The starting design was an 89-residue minibinder against a Mg chelatase-related protein C-terminal domain-containing protein from Actinobacteria bacterium BACL15 MAG-120619-bin91.

Target sequence: MDRIDLRVQVEPVGRVDMARNELGESSQVIRERVIAARQVAEKRFAGMGWSLNSQIPARALRSTFQPERGAMNFLHDELDREHITARGLHKIIRTSWSFADLHGHSVPTMQDVQDAHAMRGKVEA

Starting binder: MRYWLVIRLRGVDIDPGRLFDAAGPRFPEILNVDQEDPDDLTLLALVDQPSLAAAIRLAADIVDGLIRRFGLDDLPDSDISVTVIRSSS

Backbone model:
């Protein structure tokens, strides 16, 4: 008997701020941020033969498209501890570029990488 | 409230760039489309919804839209995975 896999994760956070008057404005703000992030990535990859952060070649992740050095060191430590695989490391870097684009960072920061690492853990756990 | 929607479609052989371009106009919330393994696609979206139920409904709408757009009516439910992650902000 097959079942749809629906998984729900709730961050351990304080009070949830939910105001009905903010729903439309918050939705528009988030949508605009996502659209802007998509445009940043599109411009970055113009002429490179791919169009998405998820398509960055593995060799480029270790050169042109490295996150900041401290973030790379963190990921290498996670790989050495076998908390992630090499494929997982590449996936985390690619996702961290999307967080960087969303946050207006020119390269993924330590926080962008840590957020990507945490998200991958929640999805695969 | 902000939610991450992670939608995984297994056994789907569609180029991530093509899927992203086709789905984006209707679902601008999709931030990225990734291919973990051949025929294994993952969509990442960020949404702001009034409740978890509303976020789940939007994820279902995205899945339905993709099935119709790409002719995936034969995709078994077991090959569809939706993870909804509440963001703290």
């Amino acid at each position: 008997m097959d079942r749809i896999d629906l998984r729900v994760q709730v961050e351990p956070v304080g009070r949830v701020d939910m105001a009905r008057n903010e729903l439309g404005e918050s939705s528009q703000v988030i949508r605009e941020r996502v659209i802007a992030a998509r445009q940043v990535a599109e411009k970055r990859f113009a002429g490179m033969g791919w169009s998405l952060n998820s398509q960055i070649p593995a060799r480029a992740l270790r050169s042109t498209f490295q996150p900041e050095r401290g973030a790379m060191n963190f990921l290498h430590d996670e790989l050495d501890r076998e908390h992630i695989t090499a494929r997982g490391l590449h996936k985390i870097i690619r996702t961290s570029w999307s967080f960087a684009d969303l946050h207006g960072h020119s390269v993924p920061t330590m926080q962008d990488v840590q957020d990507a690492h945490a998200m991958r853990g929640k999805v695969e756990a | 409230m902000r939610y991450w929607l992670v939608i995984r479609l297994r056994g789907v052989d569609i180029d991530p760039g093509r899927l992203f371009d086709a789905a984006g106009p209707r679902f601008p919330e999709i931030l990225n489309v990734d291919q973990e393994d051949p025929d294994d696609l993952t969509l990442l979206a960020l949404v702001d919804q009034p409740s978890l139920a509303a976020a789940i409904r939007l994820a279902a709408d995205i899945v339905d839209g993709l099935i119709r757009r790409f002719g995936l009516d034969d995709l078994p439910d077991s090959d569809i995975s939706v993870t909804v992650i509440r963001s703290s902000s």

The binder's fourth strand paired edge to edge with the target strand spanning Ile4 to Gln9, while its other strands lay against the target's helices. Every complex here was modelled, so structures and outcomes alike are predictions, not measurements. Each step mutated the incumbent, the best binder so far, and only an improvement was carried forward.

## Step 1: G24A

Binder Gly24, in the first helix, only grazed target Arg38. With alanine there, the design was predicted to bind better and became the incumbent. Ala24 itself made little contact, but binder Ile30 gained a backbone hydrogen bond to target Arg38, and binder Arg8 a salt bridge to target Glu124. Alanine favors helices more than glycine does, so it may have steadied this region.

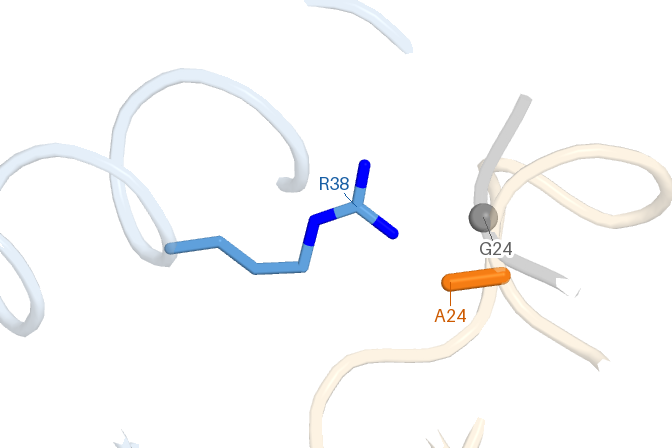
G24A beside target Arg38, with the old side chain gray, the new one orange and target residues blue. Here and below, any dashes link polar atoms that lie close in one sampled model; the text goes by what most predictions agree on, which may be fewer bonds.

## Step 2: L46F

Binder Leu46, on the third strand, packed against target Ile30 and Leu102. The mutant scored level with the incumbent, which stayed. Phe46 also reached target Val34, so this hydrophobic patch seemed to accept a ring without rewarding it.

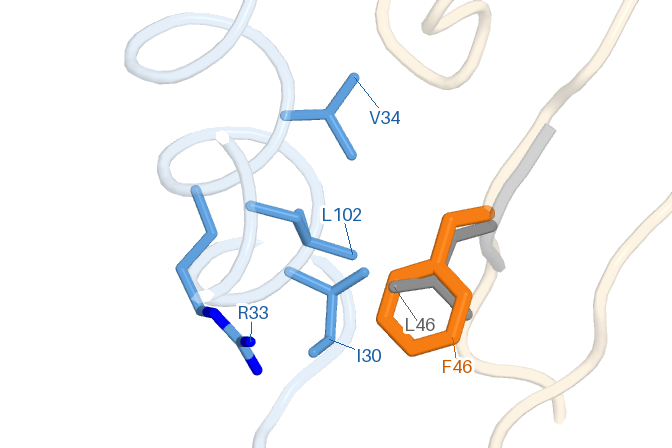
L46F with target Ile30, Val34 and Leu102.

## Step 3: D34M and L52E

Binder Asp34, on the second strand, lay against target Ser54 and Arg94, and binder Leu52, in the second helix, against target Val8. The modelled interface deteriorated. Met34 kept only the serine contact, while Glu52 still met the valine. Removing an acid near an arginine and placing one against a hydrophobic residue could each have cost something.

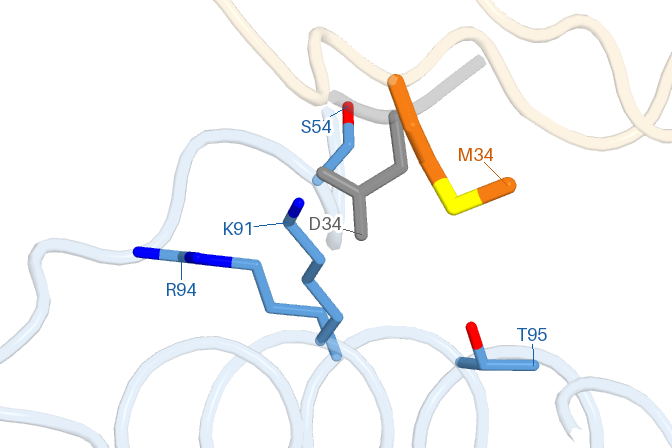
D34M with target Ser54, Lys91 and Arg94.

## Step 4: D48E, I80F, T83Y and V84I

Binder Asp48 hydrogen-bonded to target Ser27 and touched Ser26 and Ile30. Binder Ile80, Thr83 and Val84 lined the paired strand, with Ile80 touching target Met1 and Thr83 touching Arg7 and Gln9. The set was predicted to boost binding and was adopted.

Phe80 now packed on target Ile4, and Tyr83 bridged target Arg7 and Val123, hydrogen-bonding to the latter's backbone. Glu48 kept its packing but lost the hydrogen bonds, and Ile84 preserved the strand pairing. The rings plausibly helped, though no mutation was isolated.

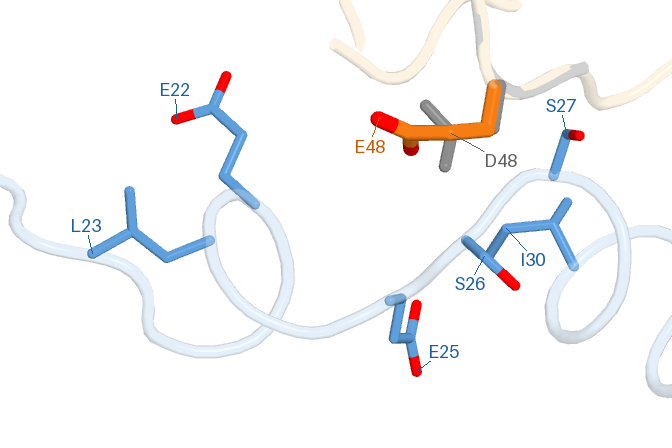
D48E with target Ser26, Ser27 and Ile30.

## Step 5: V63Y and L75V

Binder Val63, in the second helix, packed on target Ile4, and loop residue Leu75 brushed target Arg3. This pair was predicted to bind worse. Neither replacement held a steady contact, the binder shifted, and its Phe80 lost a backbone bond to target Arg3. Tyrosine may have been too bulky beside the paired strands.

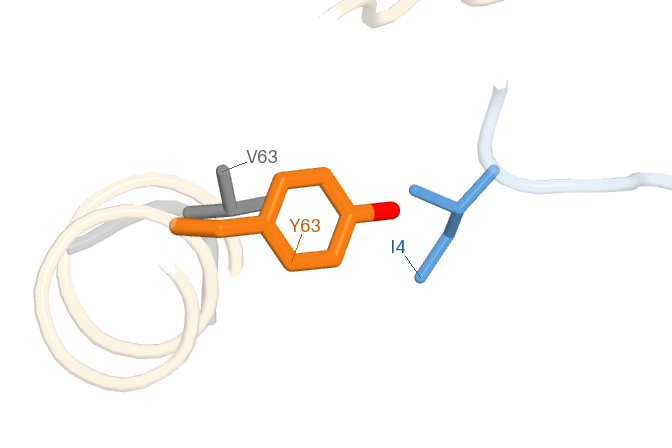
V63Y near target Ile4.

## Step 6: R2E, F20H, L31E and L52F

Binder Arg2 formed a salt bridge with target Glu25 but sat near Arg33. Binder Phe20 touched target Arg38 and Leu52, binder Leu31 touched target Val34 and Ser98, and the binder's own Leu52 touched target Val8 and Val10. The variant scored far below the incumbent.

The binder moved, and although Glu2 paired with target Arg33, His20 lost target Arg38, Glu31 lost Val34 and Phe52 lost Val10. Putting a carboxylate against target Leu102, as Glu31 did, was one likely penalty.

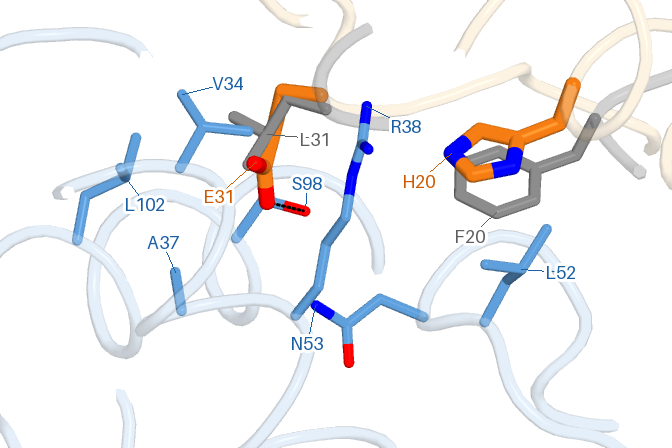
L31E and F20H with target Val34, Arg38, Leu52, Ser98 and Leu102.

## Step 7: D37E and I84F

Binder Asp37 formed a salt bridge with target Arg87, and binder Ile84 bonded through its backbone to target Arg7 and Gln9. The modelled interface improved, giving a new incumbent. Glu37 kept the bridge and added packing on the arginine, while Phe84 kept the pairing and covered target Leu6 and Val8. Either larger side chain could have helped by adding contact without sacrificing the old bonds.

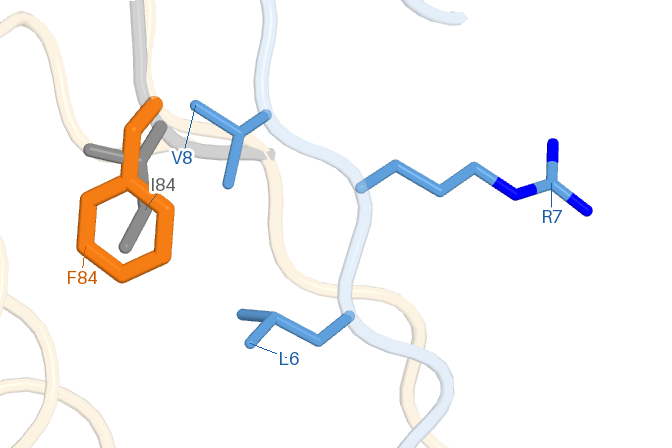
I84F with target Leu6, Arg7 and Val8.

## Step 8: V6P and D73S

Binder Val6, on the first strand, packed against target Met119 and Val123, while loop residue Asp73 scarcely reached target Arg3. The mutations were predicted to diminish binding. Pro6 lost the methionine contact, and Ser73 had no steady partner. Proline lacks a backbone NH and may have distorted the strand.

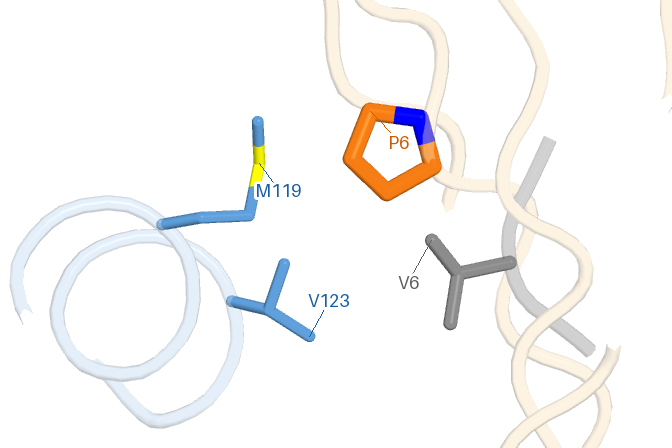
V6P with target Met119 and Val123.

## Step 9: F20V, L31N, N32H and Y83V

Binder Phe20 rested on target Arg38 and Leu52, Leu31 on target Val34 and Ser98, and Tyr83 on target Arg7 and Val123. Binder Asn32 only skimmed target Arg94, Thr95 and Ser98. The combination was predicted to be very damaging.

In a shifted pose, His32 hydrogen-bonded to target Thr95 and Ser98, but Val20 lost target Arg38, Val83 lost Val123, and Asn31 hardly touched anything. The new polar bonds apparently could not offset the lost packing.

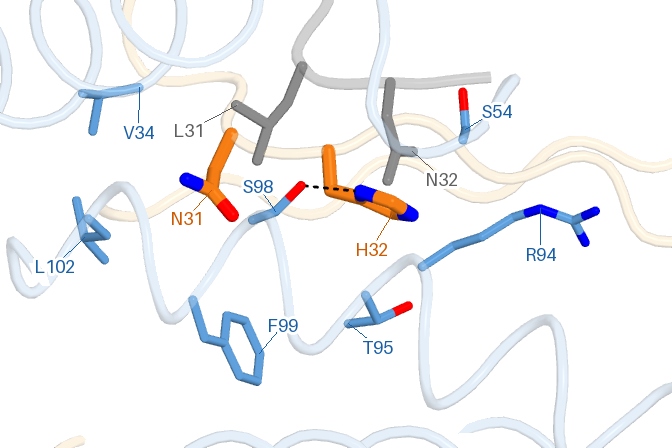
N32H and L31N with target Val34, Arg94, Thr95 and Ser98.

## Step 10: A23G and S88N

Neither binder Ala23, in the first helix, nor Ser88, near the C-terminus, had a steady target contact. The mutant was predicted to bind much worse. The new residues made no lasting contact either, yet the binder shifted and its Arg8 released target Val123 and Glu124. Contacts at the mutated sites did not explain this, though glycine may have loosened the helix.

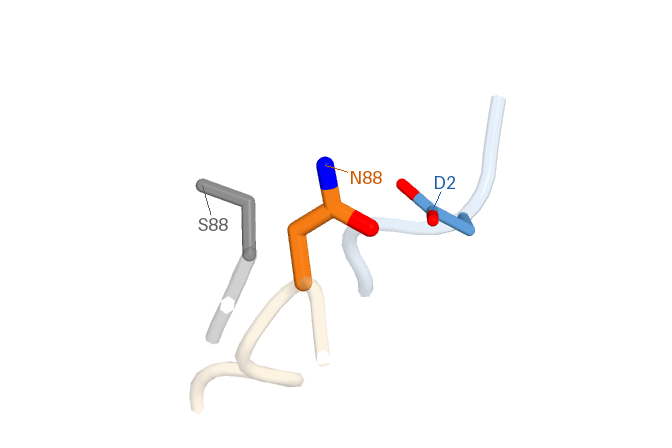
S88N near target Asp2, with the old binder laid onto the new pose.

## Step 11: I30M and F80Y

Binder loop residue Ile30 bonded through its backbone to target Arg38. Binder Phe80 packed on target Ile4 and paired with Arg3 and Asp5. The modelled interface deteriorated sharply. Met30 kept its bond, but Tyr80 lost the backbone pairing with target Arg3, and binder Arg8 again let go. The added hydroxyl may have disturbed the strand's end, although these small changes hardly explained so large a drop.

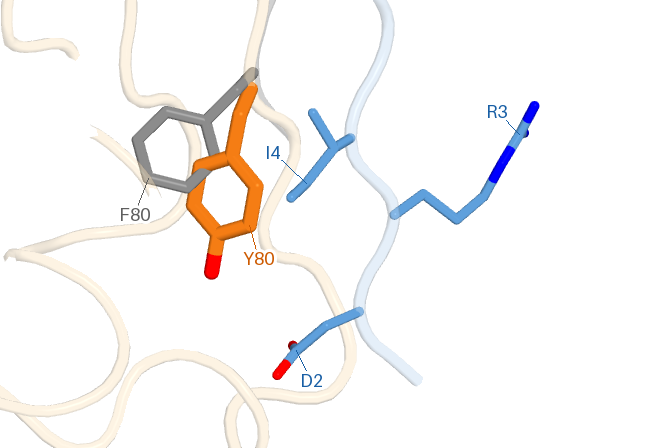
F80Y with target Asp2, Arg3 and Ile4.

## Step 12: L46F and Y83H

Binder Leu46 touched target Ile30 and Leu102, and binder Tyr83 spanned target Arg7 and Val123. This design scored below the incumbent. Phe46 again added target Val34 and His83 kept tyrosine's contacts, but binder Arg8 lost its partners. Since L46F alone had been neutral in an earlier background, the smaller, more polar histidine was the likelier cause.

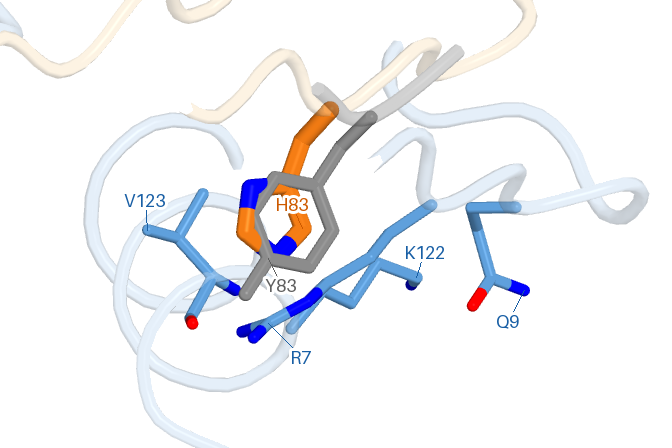
Y83H with target Arg7 and Val123.

## Step 13: E36D, E48V, V82I and F84L

Binder Glu36 touched target Arg87, Gly88 and Lys91 and formed a salt bridge with Arg120. Binder Glu48 lay on target Ser26, Ser27 and Ile30, Val82 on target Leu6, and Phe84 on target Leu6 and Val8. Predicted binding fell steeply.

Asp36 bridged to target Lys91 instead of Arg120, Val48 lost target Ser26, and Leu84 lost its side-chain packing. Ile82 added target Ile4, but shortening three other side chains probably outweighed that.

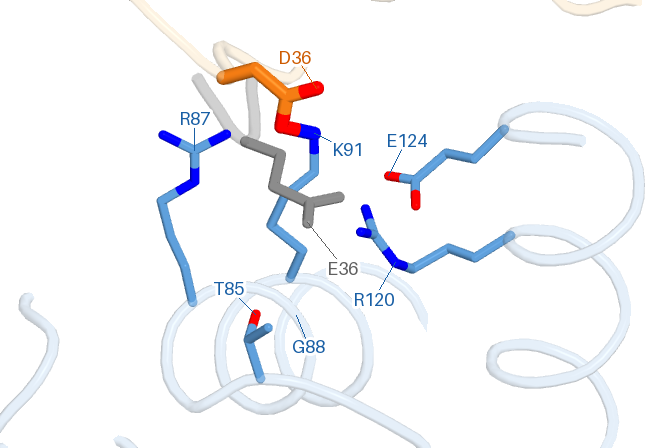
E36D with target Arg87, Lys91, Arg120 and Glu124.

## Step 14: L46D and Q49D

Binder Leu46 sat on target Ile30 and Leu102, while binder Gln49 had no consistent partner. The pair scored far below the incumbent. No reliable binding arrangement emerged, so new contacts could not be read. Burying aspartate in a patch that had accepted leucine and phenylalanine was the likeliest problem.

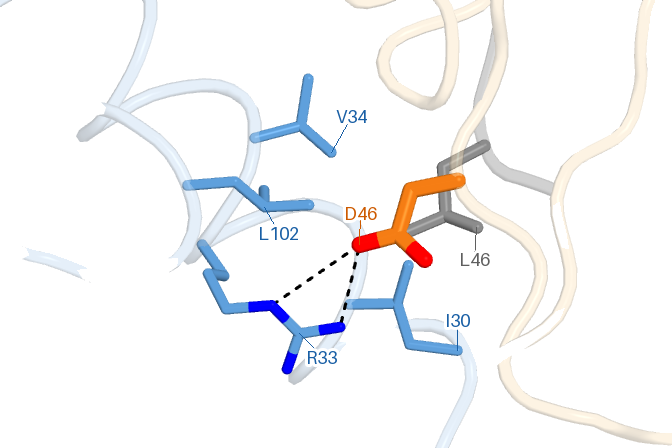
L46D with target Ile30, Val34 and Leu102.

## Step 15: I30V and N32D

Binder Ile30 made its backbone bond to target Arg38, and binder Asn32 lightly touched target Arg94, Thr95 and Ser98. The mutations were predicted to be tolerated, with no gain, and the incumbent stayed. Val30 kept the bond and Asp32 hydrogen-bonded to target Ser54, but binder Asp34 lost target Arg94. Gain and loss may have cancelled.

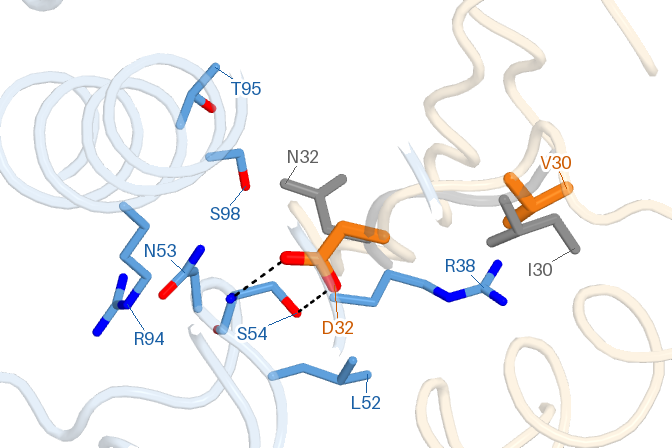
N32D and I30V with target Arg38, Ser54 and Arg94.

## Step 16: E48L, L72V, F80W and S81L

Binder Glu48 lay on target Ser26, Ser27 and Ile30, and Phe80 paired with target Arg3 and Asp5. Binder Leu72 and Ser81 grazed target Arg3 and Asp5, respectively. The set was predicted to diminish binding greatly.

Leu48 kept its packing, Val72 lost contact and Leu81 reached target Arg7. Trp80 still touched target Ile4 but lost both backbone pairings, suggesting that its ring was too large for the strand's edge.

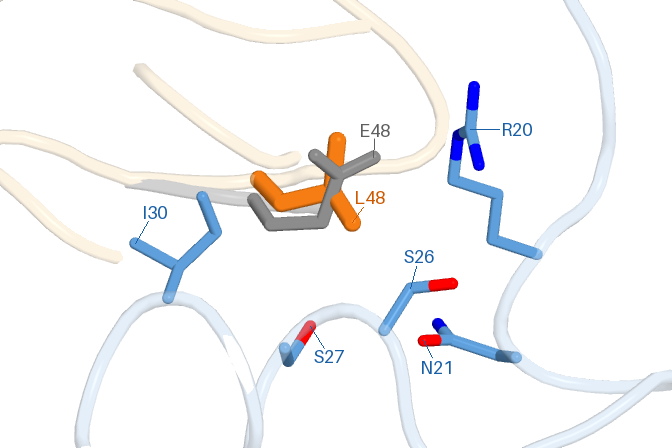
E48L with target Ser26, Ser27 and Ile30.

## Step 17: D34M

Binder Asp34 touched target Ser54 and formed a salt bridge with Arg94. On its own, this mutation was predicted to bind worse. Met34 kept only the serine contact, and binder Arg8 lost its hold. The result suggested that an acid suited this basic patch, and that D34M had contributed to the decline in step 3.

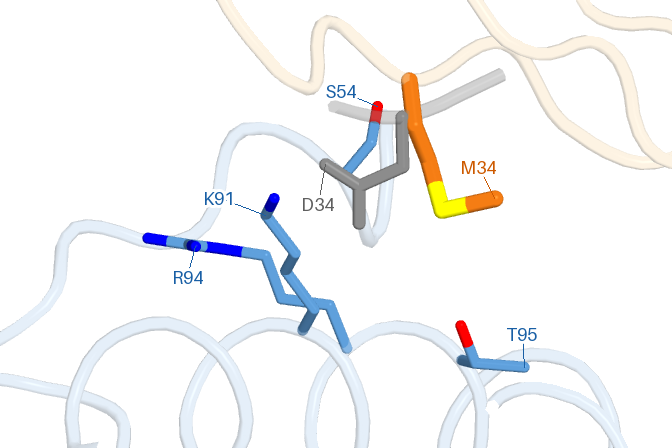
D34M with target Ser54, Lys91 and Arg94.

## What the predictions favored

The best design came from step 7 and carried G24A, D37E, D48E, I80F, T83Y and V84F (by way of isoleucine). It was predicted to bind far better than the start, with a confidently modelled interface.

Final binder: MRYWLVIRLRGVDIDPGRLFDAAAPRFPEILNVDQEEPDDLTLLALVEQPSLAAAIRLAADIVDGLIRRFGLDDLPDSDFSVYFIRSSS

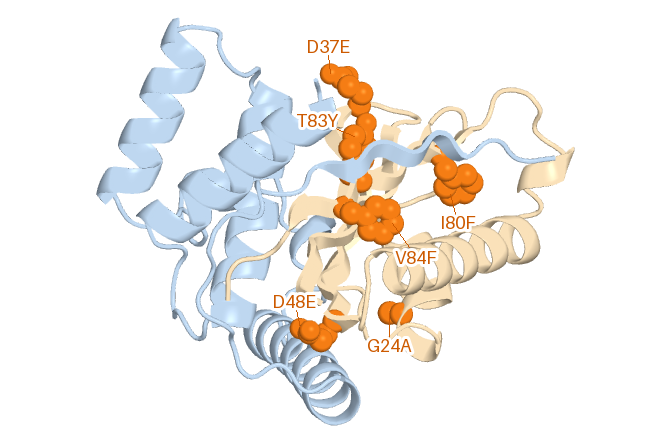
The final complex, with the target pale blue, the binder pale orange and side chains that differ from the start as orange spheres.

The predictions favored intact backbone pairing from binder positions 80 to 84, with Phe80 over target Ile4, Phe84 over target Leu6 and Val8, and Tyr83 reaching target Val123. They also favored hydrophobic binder residues at 6, 20, 31 and 46 against the target's helices and its Leu52. Among the charges, they favored binder Asp34, Glu36 and Glu37 facing target Arg94, Arg120 and Arg87, and binder Arg8 facing target Glu124, a bridge that many poorer variants lost.

Most mutations came in groups, so individual preferences remained inferences. On that footing, the predictions argued against charge in the hydrophobic patches, proline in the first strand, glycine in the first helix, rings larger than phenylalanine at binder position 80, and trimming side chains that already reached the target.